# Side-chain replacements in a minibinder against a lipoprotein

Target lipoprotein (possibly a single domain of it): MAEPLSDEVTITLQALLTGAHPVSGALRAQMPYTRVTGRCGCGCVTVDLTVERNQVPPAPAHGNPAADAWYVVPEDAGVMVFTKDGYLSLLEIYSASSEPITNWPEPRFVER

Starting minibinder, 67 residues: SLEEKRARVEELLAEFSDNPEVRERVREVMLRLLEKQGDELTDADIRRMVRRIVRRFTEVAARRAAQ

The site is a set of target strands and their adjoining loops. It presents nonpolar and aromatic side chains (Trp70, Met80, Phe82, Leu90, Tyr94) among charged ones (Asp68, Asp76, Lys84, Asp85, Glu92). The binder covers it with helices 2 and 3 and the loop between them.

All structures and outcomes here are computed, so every statement about binding is a prediction rather than a measurement. Each round makes replacements in the reference, the best binder so far, and is compared with it.

## Round 1: Glu40Tyr

Glu40Tyr, in the binder's loop, is expected to enhance affinity. The glutamate packs on target Lys84 but lies near the like charge of target Asp85. Tyrosine keeps that packing and the backbone hydrogen bond to target Asn64, while binder Lys36 and Gln37 also reach Lys84. Relief of repulsion plausibly contributes to the gain. This design becomes the reference.

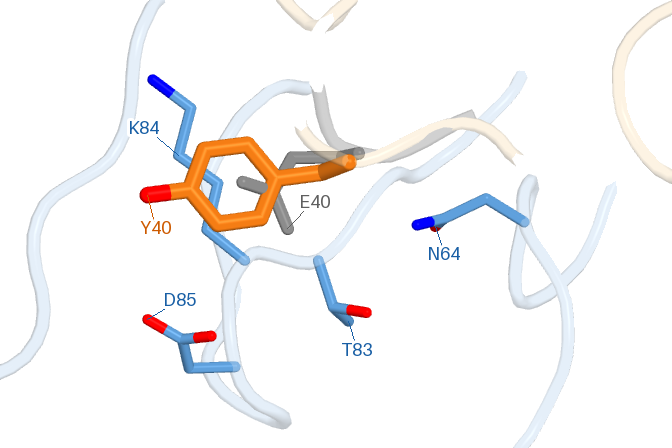
Glu40Tyr beside target Asn64, Lys84 and Asp85, with the old side chain gray, the new one orange and target residues blue. Each close-up shows one of several predicted models, with close polar atoms joined by dashes; some don't hold up in repeat predictions, and the text doesn't count them.

## Round 2: Phe57Val

The calculation disfavors Phe57Val. On binder helix 3, the phenylalanine ring packs against target Trp70, Tyr94, Ser95 and Ala96, whereas valine reaches only Ala96. With the neighboring side chains unchanged, the smaller residue probably leaves this aromatic patch underfilled. Phe57 is retained.

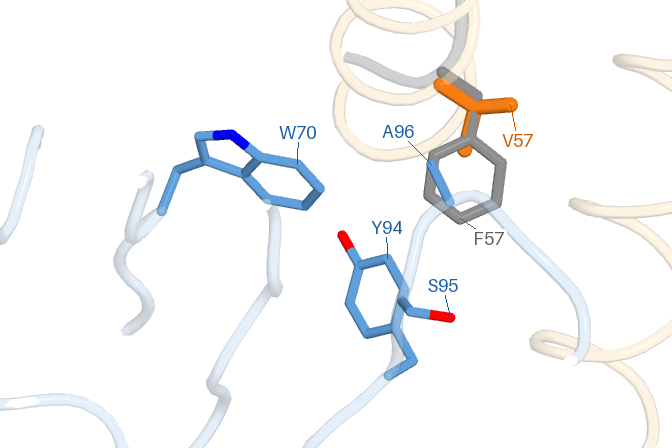
Phe57Val with target Trp70, Tyr94, Ser95 and Ala96.

## Round 3: Arg25Gln and Tyr40Arg

Together, Arg25Gln and Tyr40Arg give a large predicted loss. Gln25, on binder helix 2, still touches target Ala96 but lacks the arginine's hydrogen bonds to the backbone of target Ser95 and Ser97. Arg40 brings a positive charge next to target Lys84 and loses the backbone bond to target Asn64. Repulsion is a plausible cause, though the two effects are not separated. Neither replacement is kept.

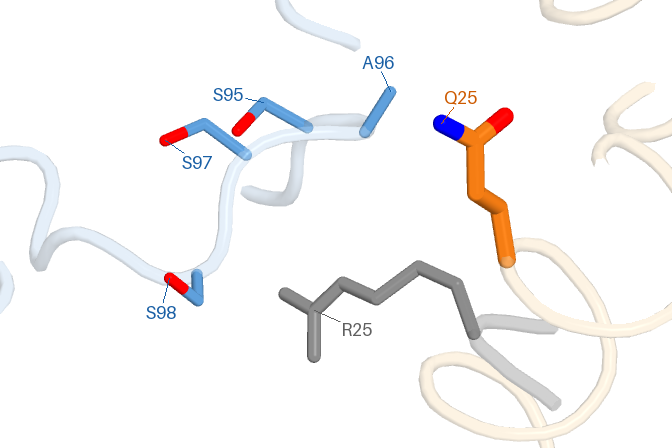
Arg25Gln near target Ser95, Ala96 and Ser97.

## Round 4: Gln37Met and Glu59Arg

The predicted effect of Gln37Met with Glu59Arg is positive. Binder Met37 packs on target Phe82, Lys84 and Leu90 as the glutamine does, but gives up a hydrogen bond to target Ser89. A flexible nonpolar chain may suit this largely hydrophobic spot. Binder position 59 has no persistent contact before or after, yet its charge reversal could help near an acidic target surface. Both replacements enter the reference.

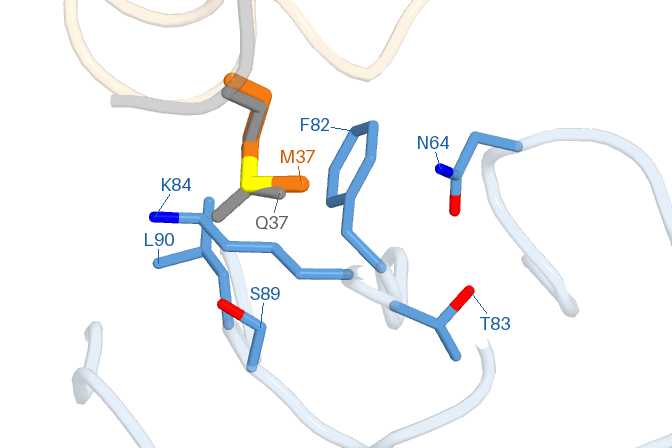
Gln37Met among target Phe82, Lys84, Ser89 and Leu90.

## Round 5: Arg25Ser, Arg48Glu and Arg63Lys

Combining Arg25Ser, Arg48Glu and Arg63Lys is predicted to be harmless, with no clear gain. Binder Ser25 only grazes target Ala96 and loses the backbone hydrogen bonds there, and Glu48 drops the bond to target Asn64. Lys63 preserves the salt bridge with target Asp76. The lost bonds appear dispensable in this combination. The reference is unchanged.

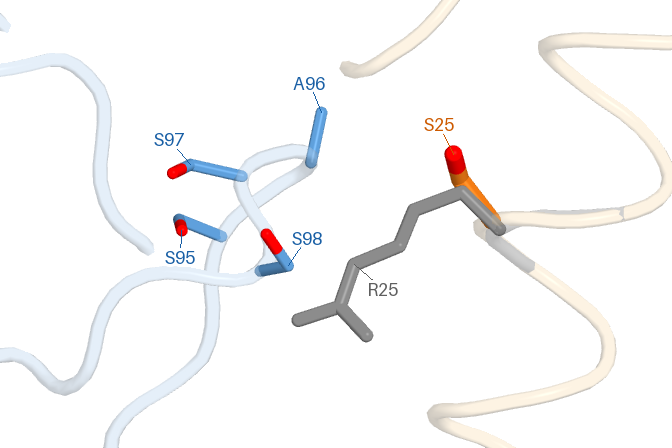
Arg25Ser near target Ser95, Ala96 and Ser97.

## Round 6: Met37Glu, Tyr40Glu and Arg59Glu

Met37Glu, Tyr40Glu and Arg59Glu together are strongly disfavored by the calculation. Binder Glu37 gains a hydrogen bond to target Ser89 but leaves target Lys84, and places a carboxylate against target Phe82 and Leu90. Glu40 again sits near target Asp85, and Glu59 makes no lasting contact. Burial of a charge and repulsion from target acids may both contribute. The set is discarded.

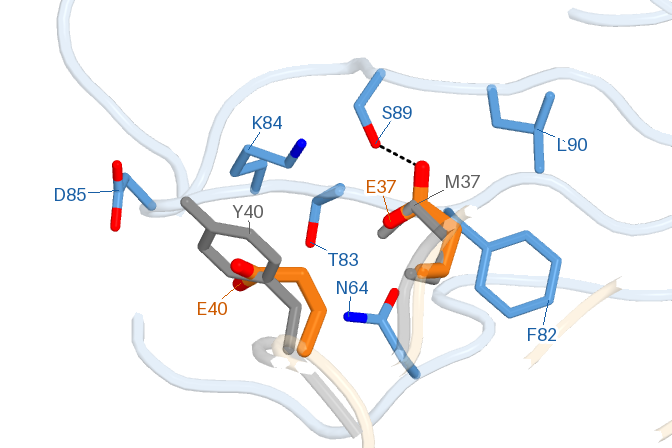
Met37Glu and Tyr40Glu with target Phe82, Lys84, Asp85, Ser89 and Leu90.

## Round 7: Met37Leu and Leu41Glu

Met37Leu with Leu41Glu is expected to reduce affinity sharply. Binder Leu37 keeps target Phe82 and Leu90 but misses Lys84. In the binder's loop, Glu41 trades the leucine's packing on target Asn64 and Phe82 for a hydrogen bond to Asn64, and Tyr40 loses its own bond to that residue. Removing nonpolar cover from Phe82 is a likely cost, although it is not tested alone. Both are rejected.

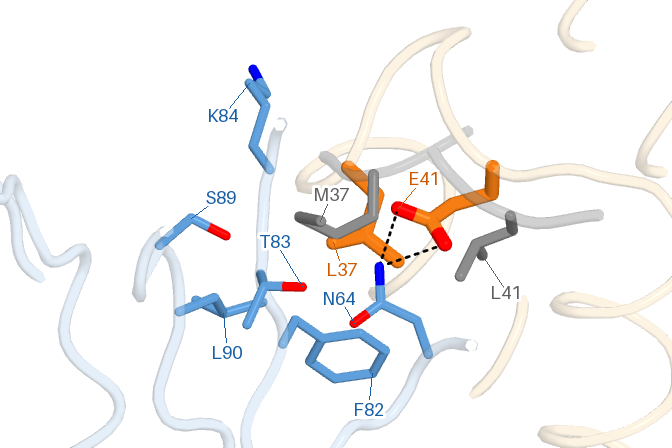
Met37Leu and Leu41Glu around target Asn64, Phe82, Lys84 and Leu90.

## Round 8: Phe57His

Phe57His gives a predicted loss. Histidine still packs on target Trp70, Tyr94 and Ala96 but misses Ser95, and binder Arg56 loses a hydrogen bond it makes to Tyr94 in the reference. The smaller, more polar ring seems an incomplete substitute, and Phe57 stays.

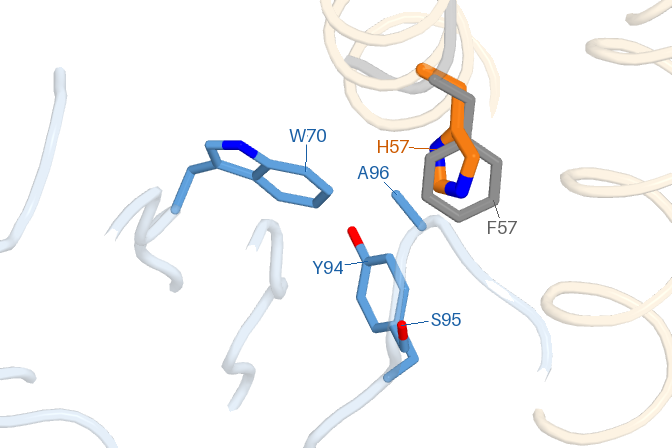
Phe57His with target Trp70, Tyr94, Ser95 and Ala96.

## Round 9: Arg56Pro and Arg59Ile

The pair Arg56Pro and Arg59Ile is predicted to be harmful. Binder Arg56 forms a salt bridge with target Asp68, hydrogen-bonds to Tyr94 and packs on Trp70; proline keeps only the packing. It may also strain helix 3, since it has no backbone amide hydrogen to donate. Ile59, like the arginine, has no stable contact. The reference stands.

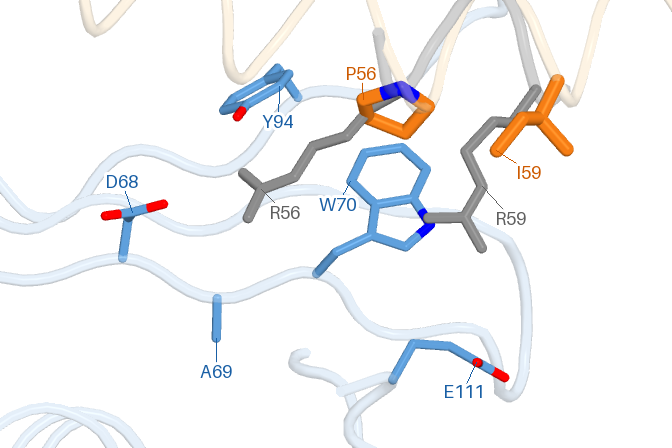
Arg56Pro and Arg59Ile near target Asp68, Trp70 and Tyr94.

## Round 10: Arg25Leu, Leu33Gln and Asp45Arg

For Arg25Leu, Leu33Gln and Asp45Arg together, the predicted effect is strongly negative. The binder cannot be placed reliably, so its new contacts are unknown. In the reference, Arg25 bonds to the target backbone around Ala96, Leu33 packs on target Met80, Phe82 and Glu92, and Asp45 bonds to the backbone of target Asn64. Disturbing all these regions at once may explain the loss. None is carried forward.

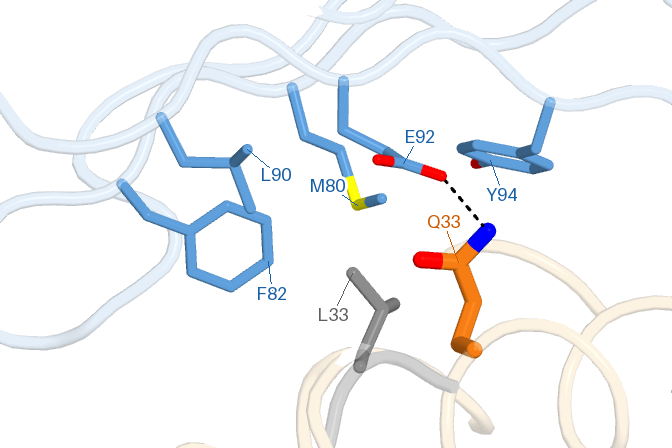
Leu33Gln with target Met80, Phe82 and Glu92.

## Round 11: Leu33Gln, Arg48Glu and Arg56Ile

A large predicted loss follows from Leu33Gln, Arg48Glu and Arg56Ile. Binder Gln33 keeps the leucine's partners and adds a hydrogen bond to target Glu92, but sets a polar amide against target Met80 and Phe82. Ile56 retains only target Trp70, and Glu48 loses target Asn64. Since Arg48Glu is tolerated in round 5, positions 33 and 56 are the likelier causes. All three are dropped.

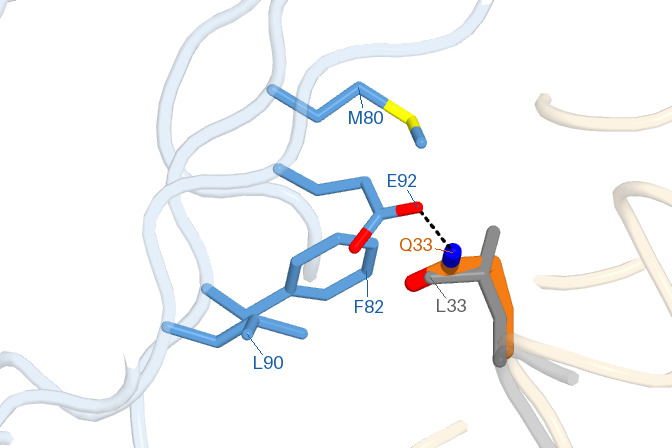
Leu33Gln against target Met80, Phe82, Leu90 and Glu92.

## Round 12: Arg25Tyr

Arg25Tyr is expected to reduce affinity. Tyrosine packs on target Ala96 without the arginine's backbone hydrogen bonds. Binder Arg56 also loses its bond to target Tyr94, and binder Val60 leaves Ala96. Serine forfeits the same backbone bonds in round 5 with no net cost, so the contacts do not fully explain this result. Arg25 remains.

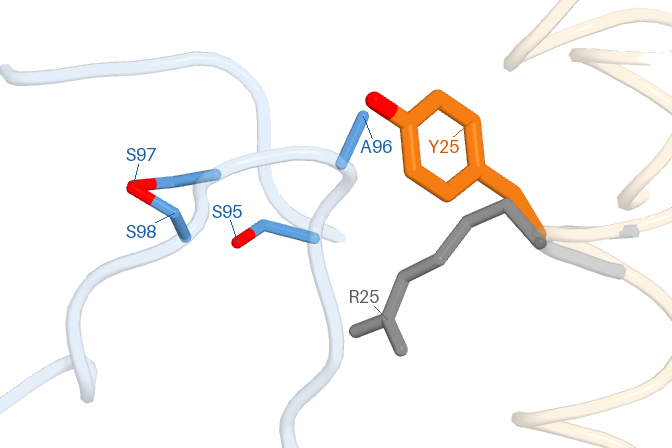
Arg25Tyr near target Ser95, Ala96 and Ser97.

## Round 13: Arg32Asn and Arg48Ala

Arg32Asn with Arg48Ala leaves predicted affinity essentially unchanged. Binder Asn32 replaces a salt bridge to target Glu92 with a hydrogen bond, and Ala48 no longer reaches target Asn64. Binder Lys36 still pairs with Glu92 and Asp45 with Asn64, which may make these arginines redundant. The reference is kept.

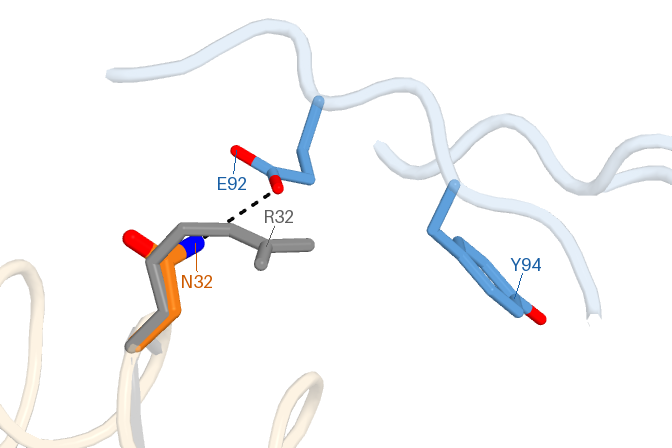
Arg32Asn beside target Glu92 and Tyr94.

## Round 14: Arg25Trp, Leu33Val and Met37Ile

The predicted effect of Arg25Trp, Leu33Val and Met37Ile is neutral. Binder Trp25 keeps only the packing on target Ala96, while Ile37 preserves the methionine's contacts. Val33 loses target Met80, but binder Met49 takes it up, and binder Arg64 gains a bond to the Ala96 backbone. These shifts may offset the losses. The set is not adopted.

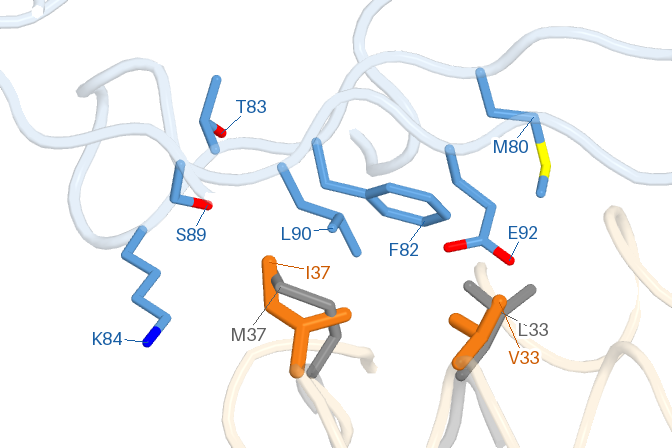
Met37Ile and Leu33Val with target Met80, Phe82, Lys84, Leu90 and Glu92.

## Round 15: Phe57Met and Arg63Gln

Phe57Met with Arg63Gln is disfavored by the calculation. Binder Met57 keeps target Tyr94 and Ala96 but loses Trp70 and Ser95, and Arg56 again loses its bond to Tyr94. Gln63 gives up the salt bridge with target Asp76. Either replacement could be responsible, and neither is retained.

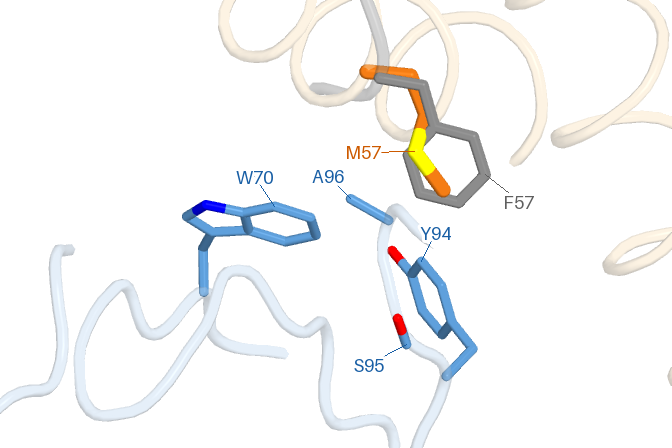
Phe57Met with target Trp70, Tyr94, Ser95 and Ala96.

## Round 16: Ile53Leu, Arg56His and Phe57Val

Ile53Leu, Arg56His and Phe57Val together are predicted to be helpful. Binder Leu53 stays on target Tyr94, and Val57 touches only target Ala96. His56 gives up the salt bridge with target Asp68 but packs on Trp70, Asp76, Ala77, Tyr94 and Ala96, hydrogen-bonding to Tyr94 and the Glu75 backbone. Binder Arg52 and Arg55 also settle on Trp70, while Arg63 moves from Asp76 to Glu75.

Phe57Val alone is disfavored in round 2. Here the histidine apparently occupies the space it frees, supplying a ring with polar groups to match. This design becomes the reference.

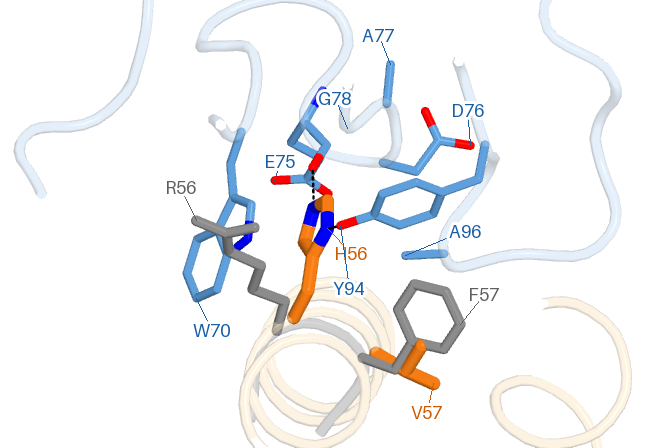
Arg56His and Phe57Val among target Trp70, Glu75, Asp76, Ala77, Tyr94 and Ala96.

## Round 17: His56Arg

Reverting with His56Arg gives a large predicted loss. Of the histidine's partners, arginine retains only target Trp70, and binder Arg52 and Arg55 withdraw from that ring. This single replacement shows that the modeled advantage of round 16 depends on His56, which is kept.

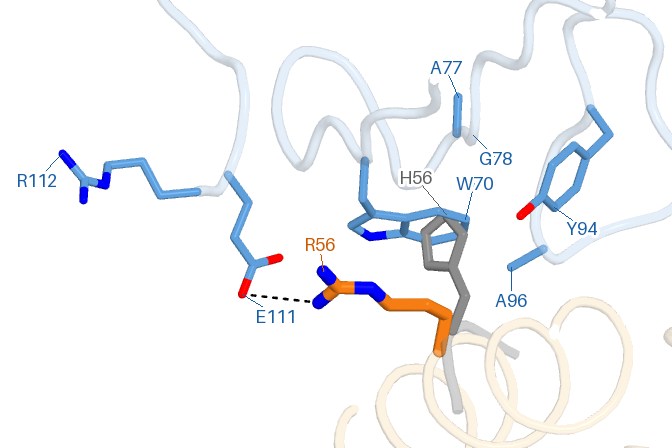
His56Arg with target Trp70, Ala77, Tyr94 and Ala96.

## Round 18: Tyr40Glu, His56Arg and Arg59Ile

Tyr40Glu, His56Arg and Arg59Ile are jointly predicted to be very harmful. Binder Arg56 packs on target Trp70 and forms a salt bridge with target Glu111, but lacks the histidine's other contacts. Glu40 returns a like charge near target Asp85, and Ile59 loses marginal contact with target Trp70 and Val110. The new salt bridge evidently does not compensate, and the reference holds.

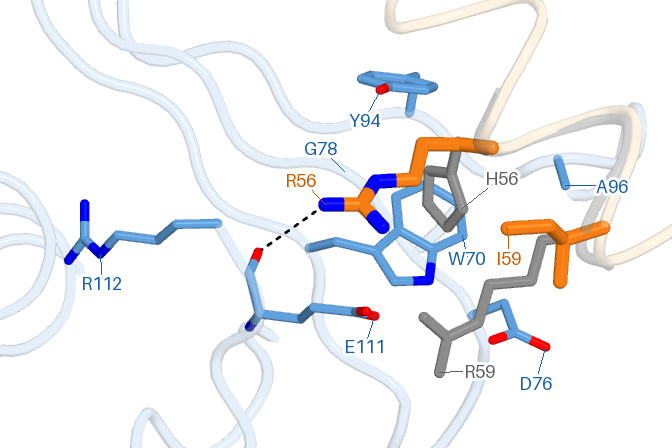
His56Arg and Arg59Ile near target Trp70, Tyr94, Ala96 and Glu111.

## Round 19: Met37Ile and His56Ile

The predicted effect of Met37Ile with His56Ile is negative. Binder Ile37 preserves the methionine's contacts, whereas Ile56 touches only target Trp70 and cannot form side-chain hydrogen bonds. Position 56 is therefore the more probable cause. Neither is adopted.

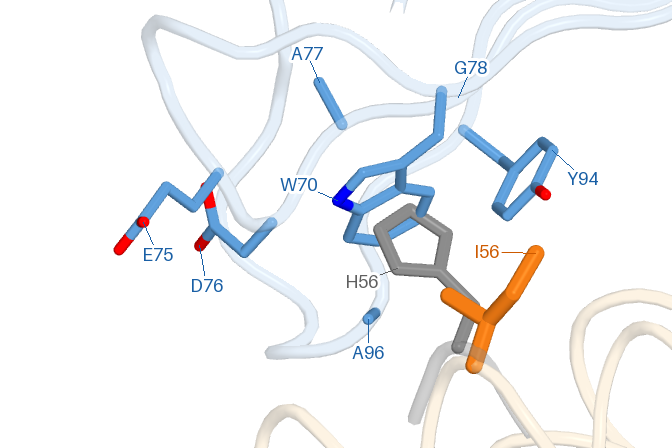
His56Ile with target Trp70, Glu75, Asp76, Tyr94 and Ala96.

## Final design

The best design is that of round 16, carrying Gln37Met, Glu40Tyr, Ile53Leu, Arg56His, Phe57Val and Glu59Arg. It shows a large predicted gain over the start, with a confidently modeled interface.

Final minibinder: SLEEKRARVEELLAEFSDNPEVRERVREVMLRLLEKMGDYLTDADIRRMVRRLVRHVTRVAARRAAQ

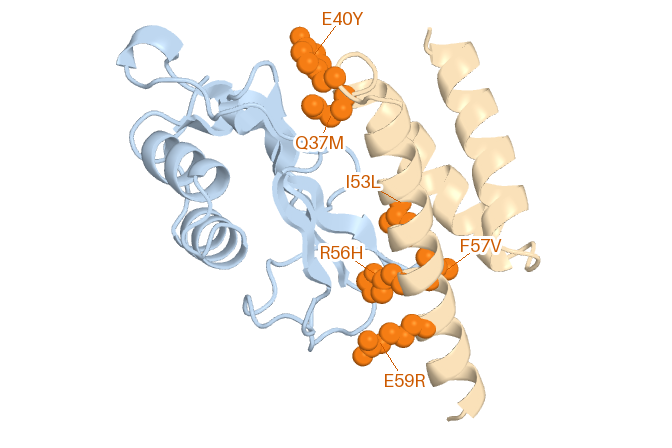
The final complex, with the target pale blue, the binder pale orange and side chains that differ from the start as orange spheres.

## What the predictions favor

At the target patch around Trp70, Tyr94 and Ala96, the predictions favor a ring from binder position 56 or 57. The best arrangement is His56, which both packs and hydrogen-bonds, accompanied by Val57 and Leu53. With Arg56, position 57 does best as phenylalanine, so these neighbors should be chosen together.

Over target Met80, Phe82 and Leu90, the favored designs have nonpolar side chains at binder positions 33, 37 and 41, although the evidence comes from combined replacements. At binder position 40, between target Lys84 and Asp85, uncharged tyrosine is preferred. Binder positions 32 and 48 appear tolerant, and position 25 gives mixed results.

The calculations argue against a charge at binder position 40, glutamate at 37 or 41, glutamine at 33, proline at 56, and shrinking residue 57 without a neighbor to fill the space.